# Reading a Nanobody's Grip on a DNA-Repair Protein

The target is a methylated-DNA--protein-cysteine methyltransferase from the Terrabacteria group, and the sequence shown may be only one of its domains. Proteins of this family repair DNA by moving an alkyl group from a damaged base onto one of their own cysteines.

The site poses a mixed chemical problem. One part is a loop, from Asp60 to Asn66, that offers exposed backbone as well as side chains of opposite character: acidic Asp60 and Glu64, greasy Pro62, Ile63 and Val65. Beside it lies helical surface, where Pro69, Leu72 and Leu79 sit among the charged residues Lys73, Glu77, Lys80 and Arg95. A binder has to cover grease without stranding charge.

The binder is a nanobody. Its second binding loop, CDR2, runs along the target's 60s loop, and its third, CDR3, lies over the helical residues. Both chains are numbered sequentially from the first residue shown, so antibody numbering schemes do not apply. Every structure here is a computed model, and every verdict on binding is inferred from such models; nothing has been measured.

Target sequence: MSIAYYDSPVGLLLIEERYGKIVRITNEDYRVHNDESNEVLDEAIKQLDEYFNGKRFEFDLPIEVNGTPYMLKVWNELLKIPYGETISYQELARRVGNEKGARSAGGACGKNNIIIVIPCHRVIGKNGKLTGYTGGLNIKAKLLDLEYKYISE

Starting binder, the first baseline: QVQLVESGGGLVQAGGSLRLSCAASGRTLSTYNVAWFRQAPGKEREFVAAVSRNKLFLYADSVKGRFTISRDNAKNTVFLQMNSLKPEDTAVYYCAAAEDLNFGPFEADYAYWGQGTQVTVSS

Here is the predicted structure of the unmutated complex.
Amino acid sequence: MSIAYYDSPVGLLLIEERYGKIVRITNEDYRVHNDESNEVLDEAIKQLDEYFNGKRFEFDLPIEVNGTPYMLKVWNELLKIPYGETISYQELARRVGNEKGARSAGGACGKNNIIIVIPCHRVIGKNGKLTGYTGGLNIKAKLLDLEYKYISE
Amino acid sequence: QVQLVESGGGLVQAGGSLRLSCAASGRTLSTYNVAWFRQAPGKEREFVAAVSRNKLFLYADSVKGRFTISRDNAKNTVFLQMNSLKPEDTAVYYCAAAEDLNFGPFEADYAYWGQGTQVTVSS
Repeated sequence: MSIAYYDSPVGLLLIEERYGKIVRITNEDYRVHNDESNEVLDEAIKQLDEYFNGKRFEFDLPIEVNGTPYMLKVWNELLKIPYGETISYQELARRVGNEKGARSAGGACGKNNIIIVIPCHRVIGKNGKLTGYTGGLNIKAKLLDLEYKYISE
Repeated sequence: QVQLVESGGGLVQAGGSLRLSCAASGRTLSTYNVAWFRQAPGKEREFVAAVSRNKLFLYADSVKGRFTISRDNAKNTVFLQMNSLKPEDTAVYYCAAAEDLNFGPFEADYAYWGQGTQVTVSS
């Protein structure tokens, strides 16, 4: 297990690597661990930096997630949402089989431990309202504004 | 098109390890999304782990931290390393593959299937 931090425009990001895969990207208030460096962490930071500077629209990182079949399906569908686009929680629920509806899909989004790379910020509420996000709604709004800005250029 | 053959199953004591292999022929496996499923006697087949061609790794909660899926393109083979085995891991293990964007934790996500290999974990 190795941990590094990235000072991003949306706050301090913790990046966790385990056995050659990214297993966690979360927003943190302060550093608790010493920064480490390895090929996987350095590449993740490079790609995040490119993303925040409008130079990257897709991530190419080894990521690892675990969960119930429902959660795995939700996160896999999130990864299909293109940069600069959004879908509703209702649409996400339809894509995963519409078995549990929008609230259950939102719950699975909230359990995403690899924010930004698994783009749960691209799912929005009814009438375009922002609802729920693991880093807080301010971060979600900033990520959406960023993507809108650079896809328009 | 692609043919999948599992191997490496057998009898092992609880707490032990096994490494399953899924060898592909007919096509290069590196362009496929690959998964492992398992079926215990009297139960439905369930998802174990998957790796996409784009380095996305999925694991069922029941195997987190104990099982590792990996790909060896030089051998045209996908592996499942199984550590800290428990009696409830006893099952027939199946390798499955899908082309293009067909990836996920459900049987319907995969078009190509191997014959299975038996894993038995004794207490």

## Lys55Arg/Phe57Met

Both changes fall in CDR2. In the baseline, Lys55 forms a salt bridge with the target's Asp60, rests against Pro62 and pairs backbone to backbone with Ile63. Phe57 lies against Lys21 and Glu64, and its backbone pairs with Ile63 and Val65.

Imagine a mutant that differs from the baseline only by Lys55Arg/Phe57Met. How would its affinity for the target compare?

Result: Lower than the baseline, by prediction. The starting binder remains the baseline. The model does not place either new side chain reliably, so there are no new contacts to read. Arginine keeps the positive charge at 55, while methionine gives up the aromatic ring at 57, so the loss may lie with the ring; this pair alone cannot settle it.

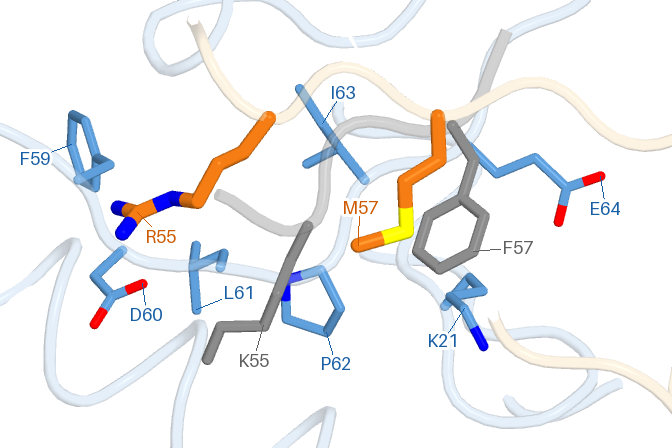
Close-up of Lys55Arg/Phe57Met, with the old side chains in gray, the new ones in orange and target residues, including Lys21, Asp60, Pro62 and Glu64, in blue. Each close-up shows one of several predicted models, with close polar atoms joined by dashes; the text counts only contacts that most of the models share.

## Leu56Asn/Leu58Gly

Two CDR2 leucines change together. Leu56 touches the target's Ile63 and Leu79, and Leu58 touches Leu72.

Does Leu56Asn/Leu58Gly reduce binding to the target?

Result: No, predicted binding holds at about the same level. The baseline stays as it is. Asn56 keeps Ile63 but loses Leu79, Gly58 makes only marginal contact with Val65 and Leu72, and Phe106 in CDR3 lets go of Pro69. That is a thinner greasy interface, and the contacts do not explain why the prediction fails to drop.

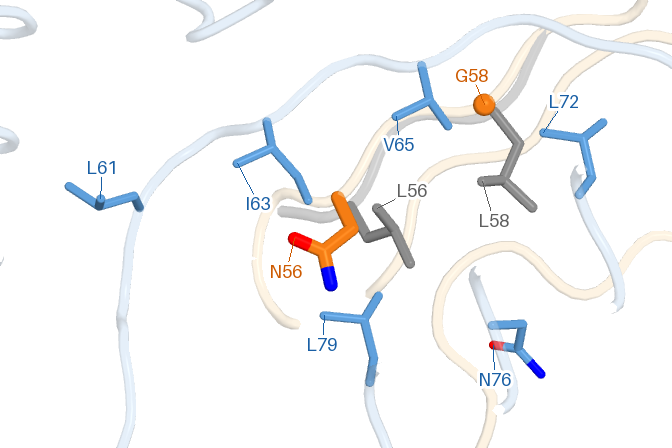
Close-up of Leu56Asn/Leu58Gly, with target residues including Ile63, Val65, Leu72 and Leu79.

## Ser52Asn/Lys55Arg

Ser52, in CDR2, has no steady contact with the target. Lys55 is the residue already described, bridged to Asp60.

Would Ser52Asn/Lys55Arg leave the binder binding the target any differently from the baseline?

Result: Yes, more strongly, according to the prediction. This mutant becomes the new baseline, carrying Asn52 and Arg55. Asn52 now hydrogen-bonds to the target's Asn76. Arg55 keeps the salt bridge, adds a hydrogen bond to the backbone of Asp60 and reaches Leu61 as well as Pro62. The whole pose shifts, gaining some contacts and losing others, such as Phe47 on Leu72. A likely reason is the added polar contact at Asn76, though the two changes are not separated here.

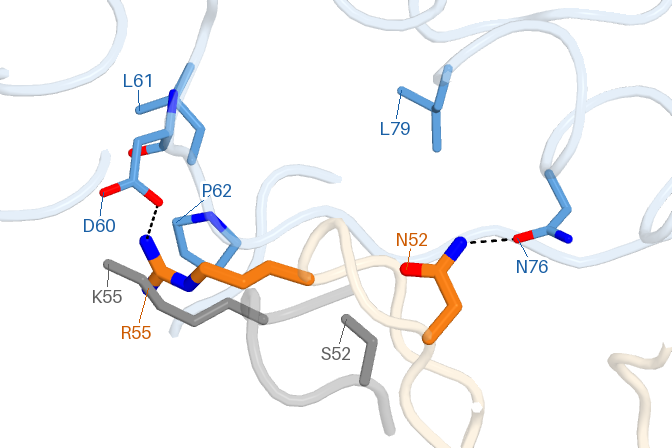
Close-up of Ser52Asn/Lys55Arg, with target residues Asp60, Leu61, Pro62, Asn76 and Leu79.

## Phe106Glu

Phe106 sits in CDR3, where its ring rests against the target's Pro69.

Does Phe106Glu reduce the binder's affinity for the target?

Result: No, the prediction raises it, and by a large margin. Glu106 joins the baseline. Glu106 still touches Pro69 and no other contact is listed, so contacts alone do not account for the gain. One inference is that a negative charge suits a neighborhood containing the target's Lys73, even without a direct salt bridge in the model.

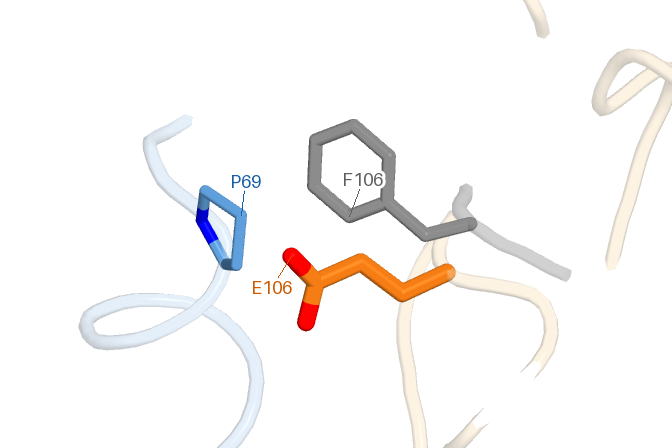
Close-up of Phe106Glu, with target residue Pro69.

## Tyr59Ser/Asp109Pro

Tyr59, near the end of CDR2, lies against the target's Glu64. Asp109, in CDR3, holds a salt bridge with Lys73.

Is Tyr59Ser/Asp109Pro likely to make the binder stickier toward the target?

Result: No, it is predicted to be far less sticky. The baseline is unchanged. Neither replacement is placed with confidence. Proline cannot carry the negative charge that pairs with Lys73, which probably matters, but the loss of the tyrosine ring may contribute too.

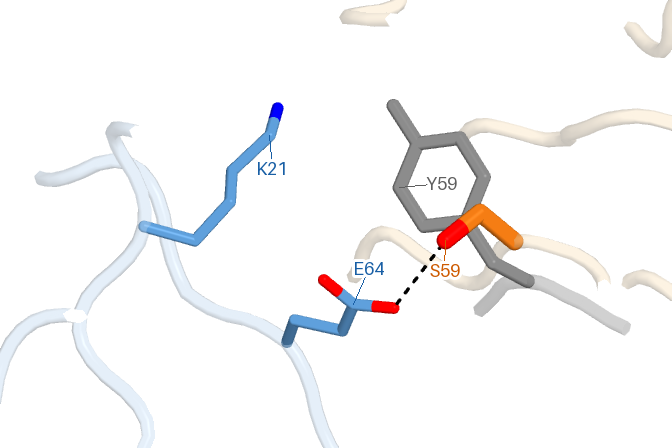
Close-up of Tyr59Ser, with target residues Lys21 and Glu64.

## Arg55Leu

Arg55 now has a rich set of contacts: the salt bridge with Asp60, a hydrogen bond to that residue's backbone, contact with Leu61 and Pro62, and backbone pairing with Ile63. Leucine replaces it, alone.

Imagine a mutant that differs from the baseline only by Arg55Leu. How would its affinity for the target compare?

Result: Far lower than the baseline, as modelled. Arg55 stays. The position of Leu55 is not predicted reliably. Because this is a single change, the drop belongs to position 55, and the simplest inference is that an uncharged side chain cannot answer Asp60.

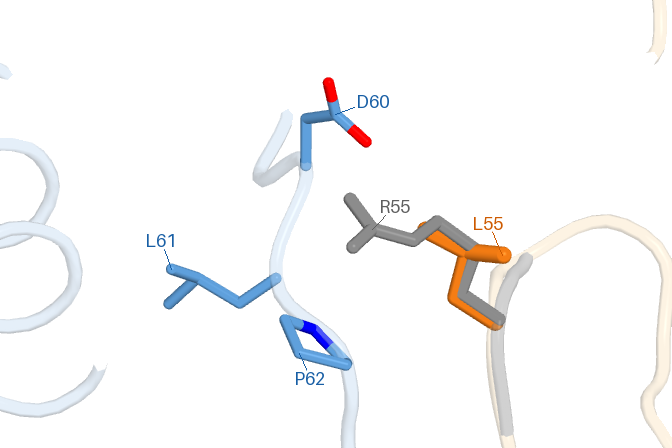
Close-up of Arg55Leu, with target residues Asp60, Leu61 and Pro62.

## Arg55Tyr/Phe57Tyr

Arg55 makes the contacts just listed. Phe57 touches the target's Lys21, Pro62, Ile63 and Glu64, and pairs through its backbone with Ile63 and Val65. Both become tyrosine.

Does Arg55Tyr/Phe57Tyr reduce binding to the target?

Result: Yes, the predicted reduction is large. The baseline stands. Neither tyrosine has a dependable position in the model. Tyrosine at 55, like leucine, lacks the positive charge facing Asp60, which may be enough to explain the loss; the effect of the hydroxyl added at 57 cannot be isolated.

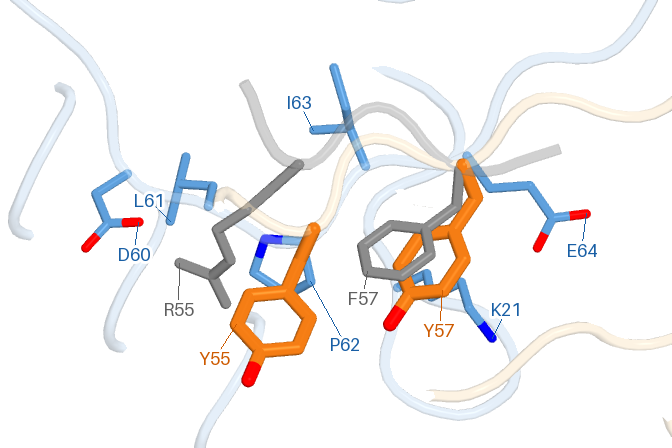
Close-up of Arg55Tyr/Phe57Tyr, with target residues including Lys21, Asp60, Pro62, Ile63 and Glu64.

## Tyr59Arg/Pro105Met

Tyr59 lies against the target's Glu64, and Pro105 in CDR3 covers Pro69 and Leu72.

Would Tyr59Arg/Pro105Met leave the binder binding the target any differently from the baseline?

Result: Yes, far more weakly, the prediction says. The baseline keeps Tyr59 and Pro105. Neither new residue can be placed confidently. On charge alone, arginine might be expected to suit Glu64, so simple attraction does not explain the outcome, and the fault cannot be assigned to either change.

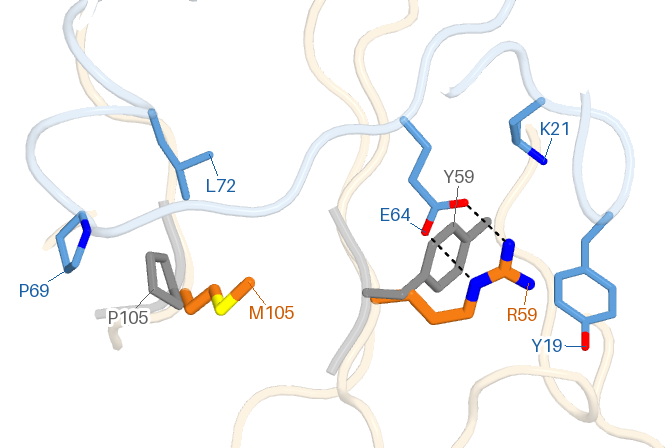
Close-up of Tyr59Arg/Pro105Met, with target residues including Lys21, Glu64, Pro69 and Leu72.

## Leu56Ile

Leu56 now touches the target's Ile63, Val65 and Leu79. Isoleucine is equally greasy and has the same number of atoms, but it branches closer to the backbone.

Does Leu56Ile reduce the binder's affinity for the target?

Result: Yes, and the predicted fall is large. Leu56 is kept. Ile56 holds Ile63 and Leu79 but drops Val65. The pose shifts as well: Asn52 loses its hydrogen bond to Asn76 and Asn54 leaves Leu79, while Phe47 regains Leu72. The difference in side-chain shape may disturb the fit, but the listed contacts do not fully explain so large a fall.

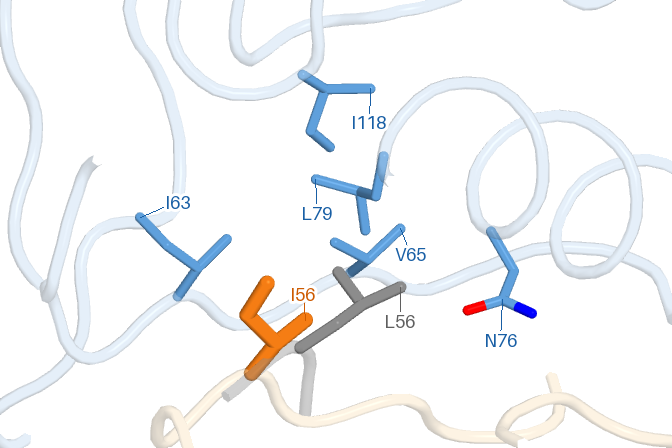
Close-up of Leu56Ile, with target residues including Ile63, Val65, Asn76 and Leu79.

## Leu56Asp/Tyr59Arg

Leu56 is again the residue set among Ile63, Val65 and Leu79, and Tyr59 the one against Glu64. One becomes acidic, the other basic.

Is Leu56Asp/Tyr59Arg likely to make the binder stickier toward the target?

Result: No, the model expects it to be far less sticky. The baseline does not move. Both new side chains lack a reliable placement. A charged aspartate is a poor match for a greasy patch, which is a plausible cause, though the change at 59 is present too.

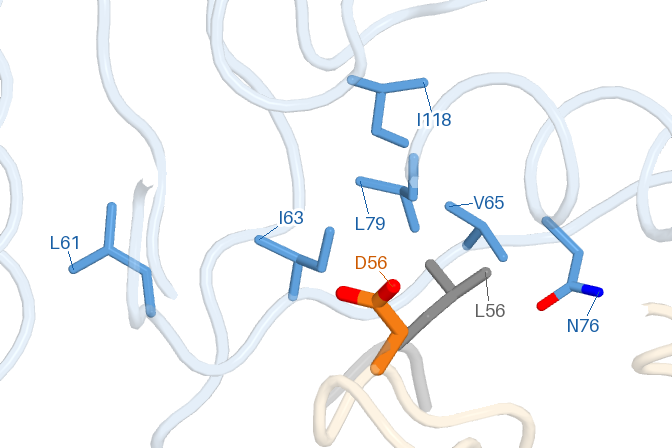
Close-up of Leu56Asp, laid onto the earlier design's pose, with target residues including Ile63, Val65 and Leu79.

## Asp100Thr/Pro105Val

Asp100, in CDR3, forms a salt bridge with the target's Lys80, and its backbone hydrogen-bonds to Asn76 and Lys80. Pro105 covers Pro69 and Leu72.

Imagine a mutant that differs from the baseline only by Asp100Thr/Pro105Val. How would its affinity for the target compare?

Result: Far lower than the baseline, in the computed ranking. Asp100 and Pro105 remain. Neither replacement is confidently positioned. Threonine has no charge to offer Lys80, a likely part of the loss, but the proline changes at the same time.

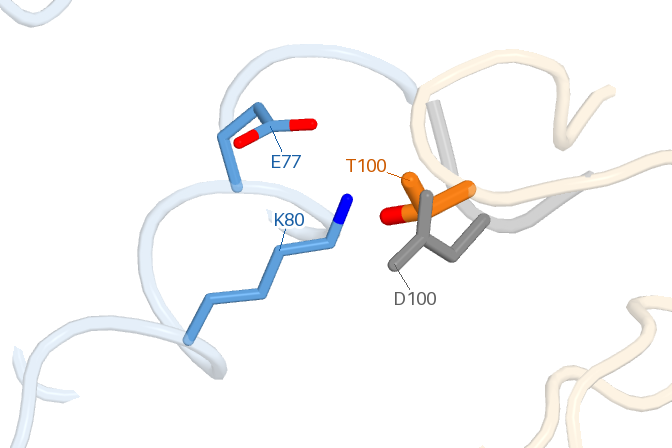
Close-up of Asp100Thr, laid onto the earlier design's pose, with target residues Glu77 and Lys80.

## Glu106Tyr

Glu106, the CDR3 residue carried in the baseline, touches the target's Pro69. Tyrosine returns an aromatic ring to this position.

Does Glu106Tyr reduce binding to the target?

Result: Yes, predicted binding falls by a large margin. Glu106 stays. Tyr106 touches Pro69 just as glutamate does, while neighboring Pro105 loses Leu72. Since both aromatic residues tried here rank far below glutamate, the negative charge is the likelier asset, not the contact with Pro69.

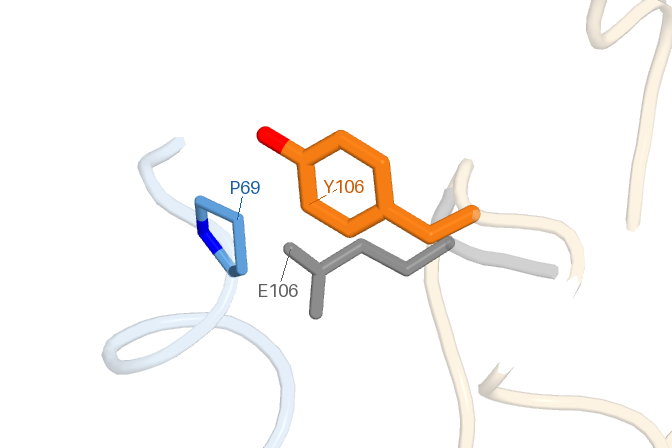
Close-up of Glu106Tyr, with target residue Pro69.

## Asn33Tyr/Asn54Tyr

Asn33, in CDR1, makes only fleeting contact with the target's Asn76. Asn54, in CDR2, rests against Leu79.

Would Asn33Tyr/Asn54Tyr leave the binder binding the target any differently from the baseline?

Result: Yes, much more weakly, by prediction. Both asparagines are kept. The new contacts look attractive: Tyr33 hydrogen-bonds to Asn76, and Tyr54 touches Lys80 as well as Leu79. In exchange, the backbone of Asp100 loses its hydrogen bond to Asn76. Two bulkier side chains may crowd the CDR3 contacts, but this is tentative, and neither change is tested alone.

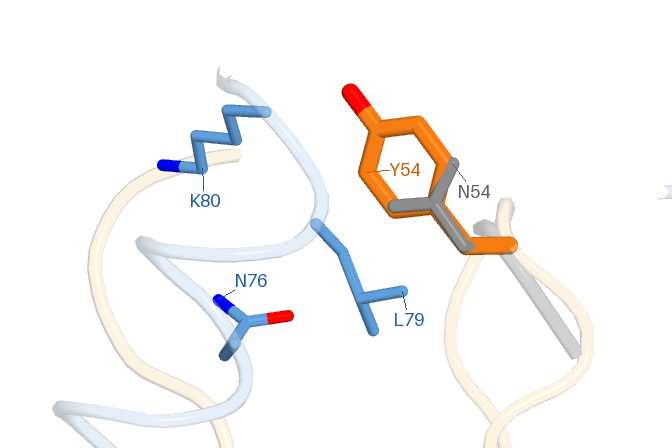
Close-up of Asn54Tyr, with target residues Asn76, Leu79 and Lys80.

## Leu58Arg/Phe103Tyr

Leu58, in CDR2, touches the target's Leu72, and Phe103, in CDR3, touches Asn76.

Does Leu58Arg/Phe103Tyr reduce the binder's affinity for the target?

Result: Yes, it is predicted to reduce it greatly. The baseline is retained. The model gives no firm position for either side chain. Arginine places a charge where leucine meets leucine, a probable mismatch, though Phe103Tyr may share the blame.

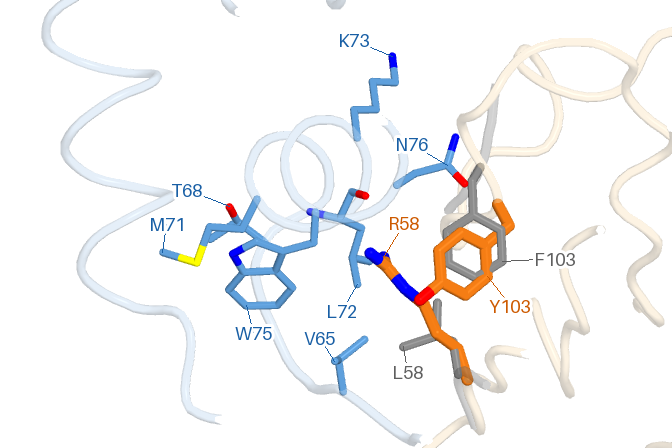
Close-up of Leu58Arg/Phe103Tyr, laid onto the earlier design's pose, with target residues including Val65, Leu72, Lys73 and Asn76.

## Arg55Lys

Arg55 bridges to the target's Asp60, hydrogen-bonds to its backbone, and touches Leu61 and Pro62. Lysine, the residue of the starting binder, comes back alone.

Is Arg55Lys likely to make the binder stickier toward the target?

Result: No, stickiness is likely unchanged, as far as the model can tell. Arg55 stays in the baseline. Lys55 keeps the salt bridge, Leu61 and the backbone pairing with Ile63, but loses Pro62 and the hydrogen bond to the backbone of Asp60. The shared positive charge seems to be what counts here.

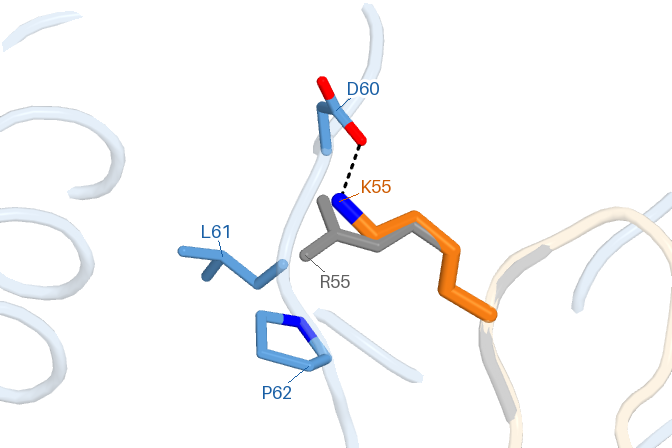
Close-up of Arg55Lys, with target residues Asp60, Leu61 and Pro62.

## Leu101Asn

Leu101, in CDR3, only grazes the target's Asn76, Glu77, Lys80 and Arg95.

Imagine a mutant that differs from the baseline only by Leu101Asn. How would its affinity for the target compare?

Result: Higher than the baseline, the prediction suggests. Asn101 is carried forward. It grazes the same four residues, so the contacts show no new bond. All four are polar or charged, and a polar side chain probably suits that company better than a greasy one.

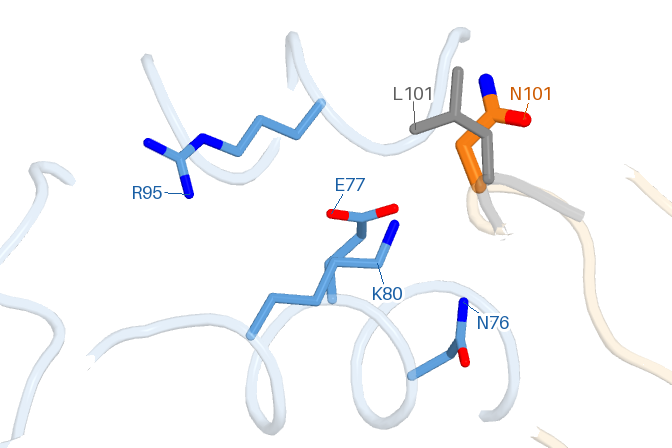
Close-up of Leu101Asn, with target residues Asn76, Glu77, Lys80 and Arg95.

## The best design

The last mutant is the overall best. It differs from the starting binder by Ser52Asn, Lys55Arg, Leu101Asn and Phe106Glu, and it is predicted to bind far more strongly.

Final binder: QVQLVESGGGLVQAGGSLRLSCAASGRTLSTYNVAWFRQAPGKEREFVAAVNRNRLFLYADSVKGRFTISRDNAKNTVFLQMNSLKPEDTAVYYCAAAEDNNFGPEEADYAYWGQGTQVTVSS

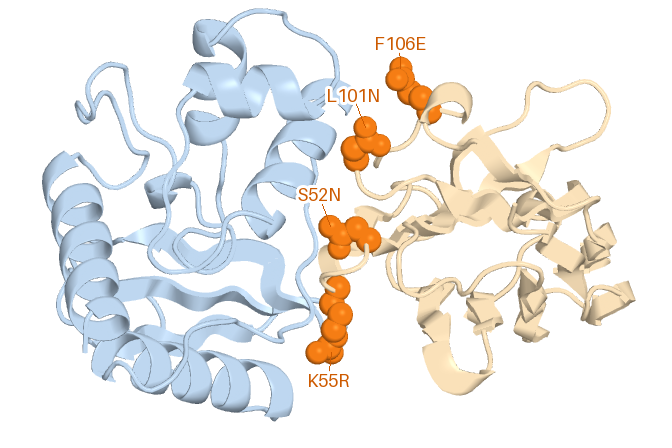
The whole final complex, with the target in pale blue, the binder in pale orange and the side chains that differ from the start as orange spheres.

## What this target wants from a binder

At position 55, the predictions favor a positive charge facing Asp60. Arginine and lysine rank about equally, leucine alone is far worse, and tyrosine fails in a pair. That near-tie also hints that Asn52, with its hydrogen bond to Asn76, brings much of the gain seen when the two arrive together, though it is never tested alone.

Leucine is the favored residue at 56, against Ile63, Val65 and Leu79. Even isoleucine costs a great deal in the later baseline, although asparagine, paired with Gly58, is tolerated in the starting one. Leu58 is less certain: glycine passes in that pair, while arginine fails alongside Phe103Tyr.

In CDR3, the predictions favor glutamate at 106 over either aromatic residue tried, and asparagine over leucine at 101. Acidic Asp100 and Asp109 match Lys80 and Lys73, and replacing either coincides with a large loss, always with a second change present. The same caution covers Phe57, Tyr59 and Pro105: every mutant that alters them ranks lower, but none alters one by itself.

What to avoid, then, is removing the charge that meets Asp60, reshaping Leu56, or putting an aromatic ring at 106. New contacts are not a sufficient guide either: the paired tyrosines at 33 and 54 gain some and still rank far lower, while Glu106 and Asn101 rank higher without any.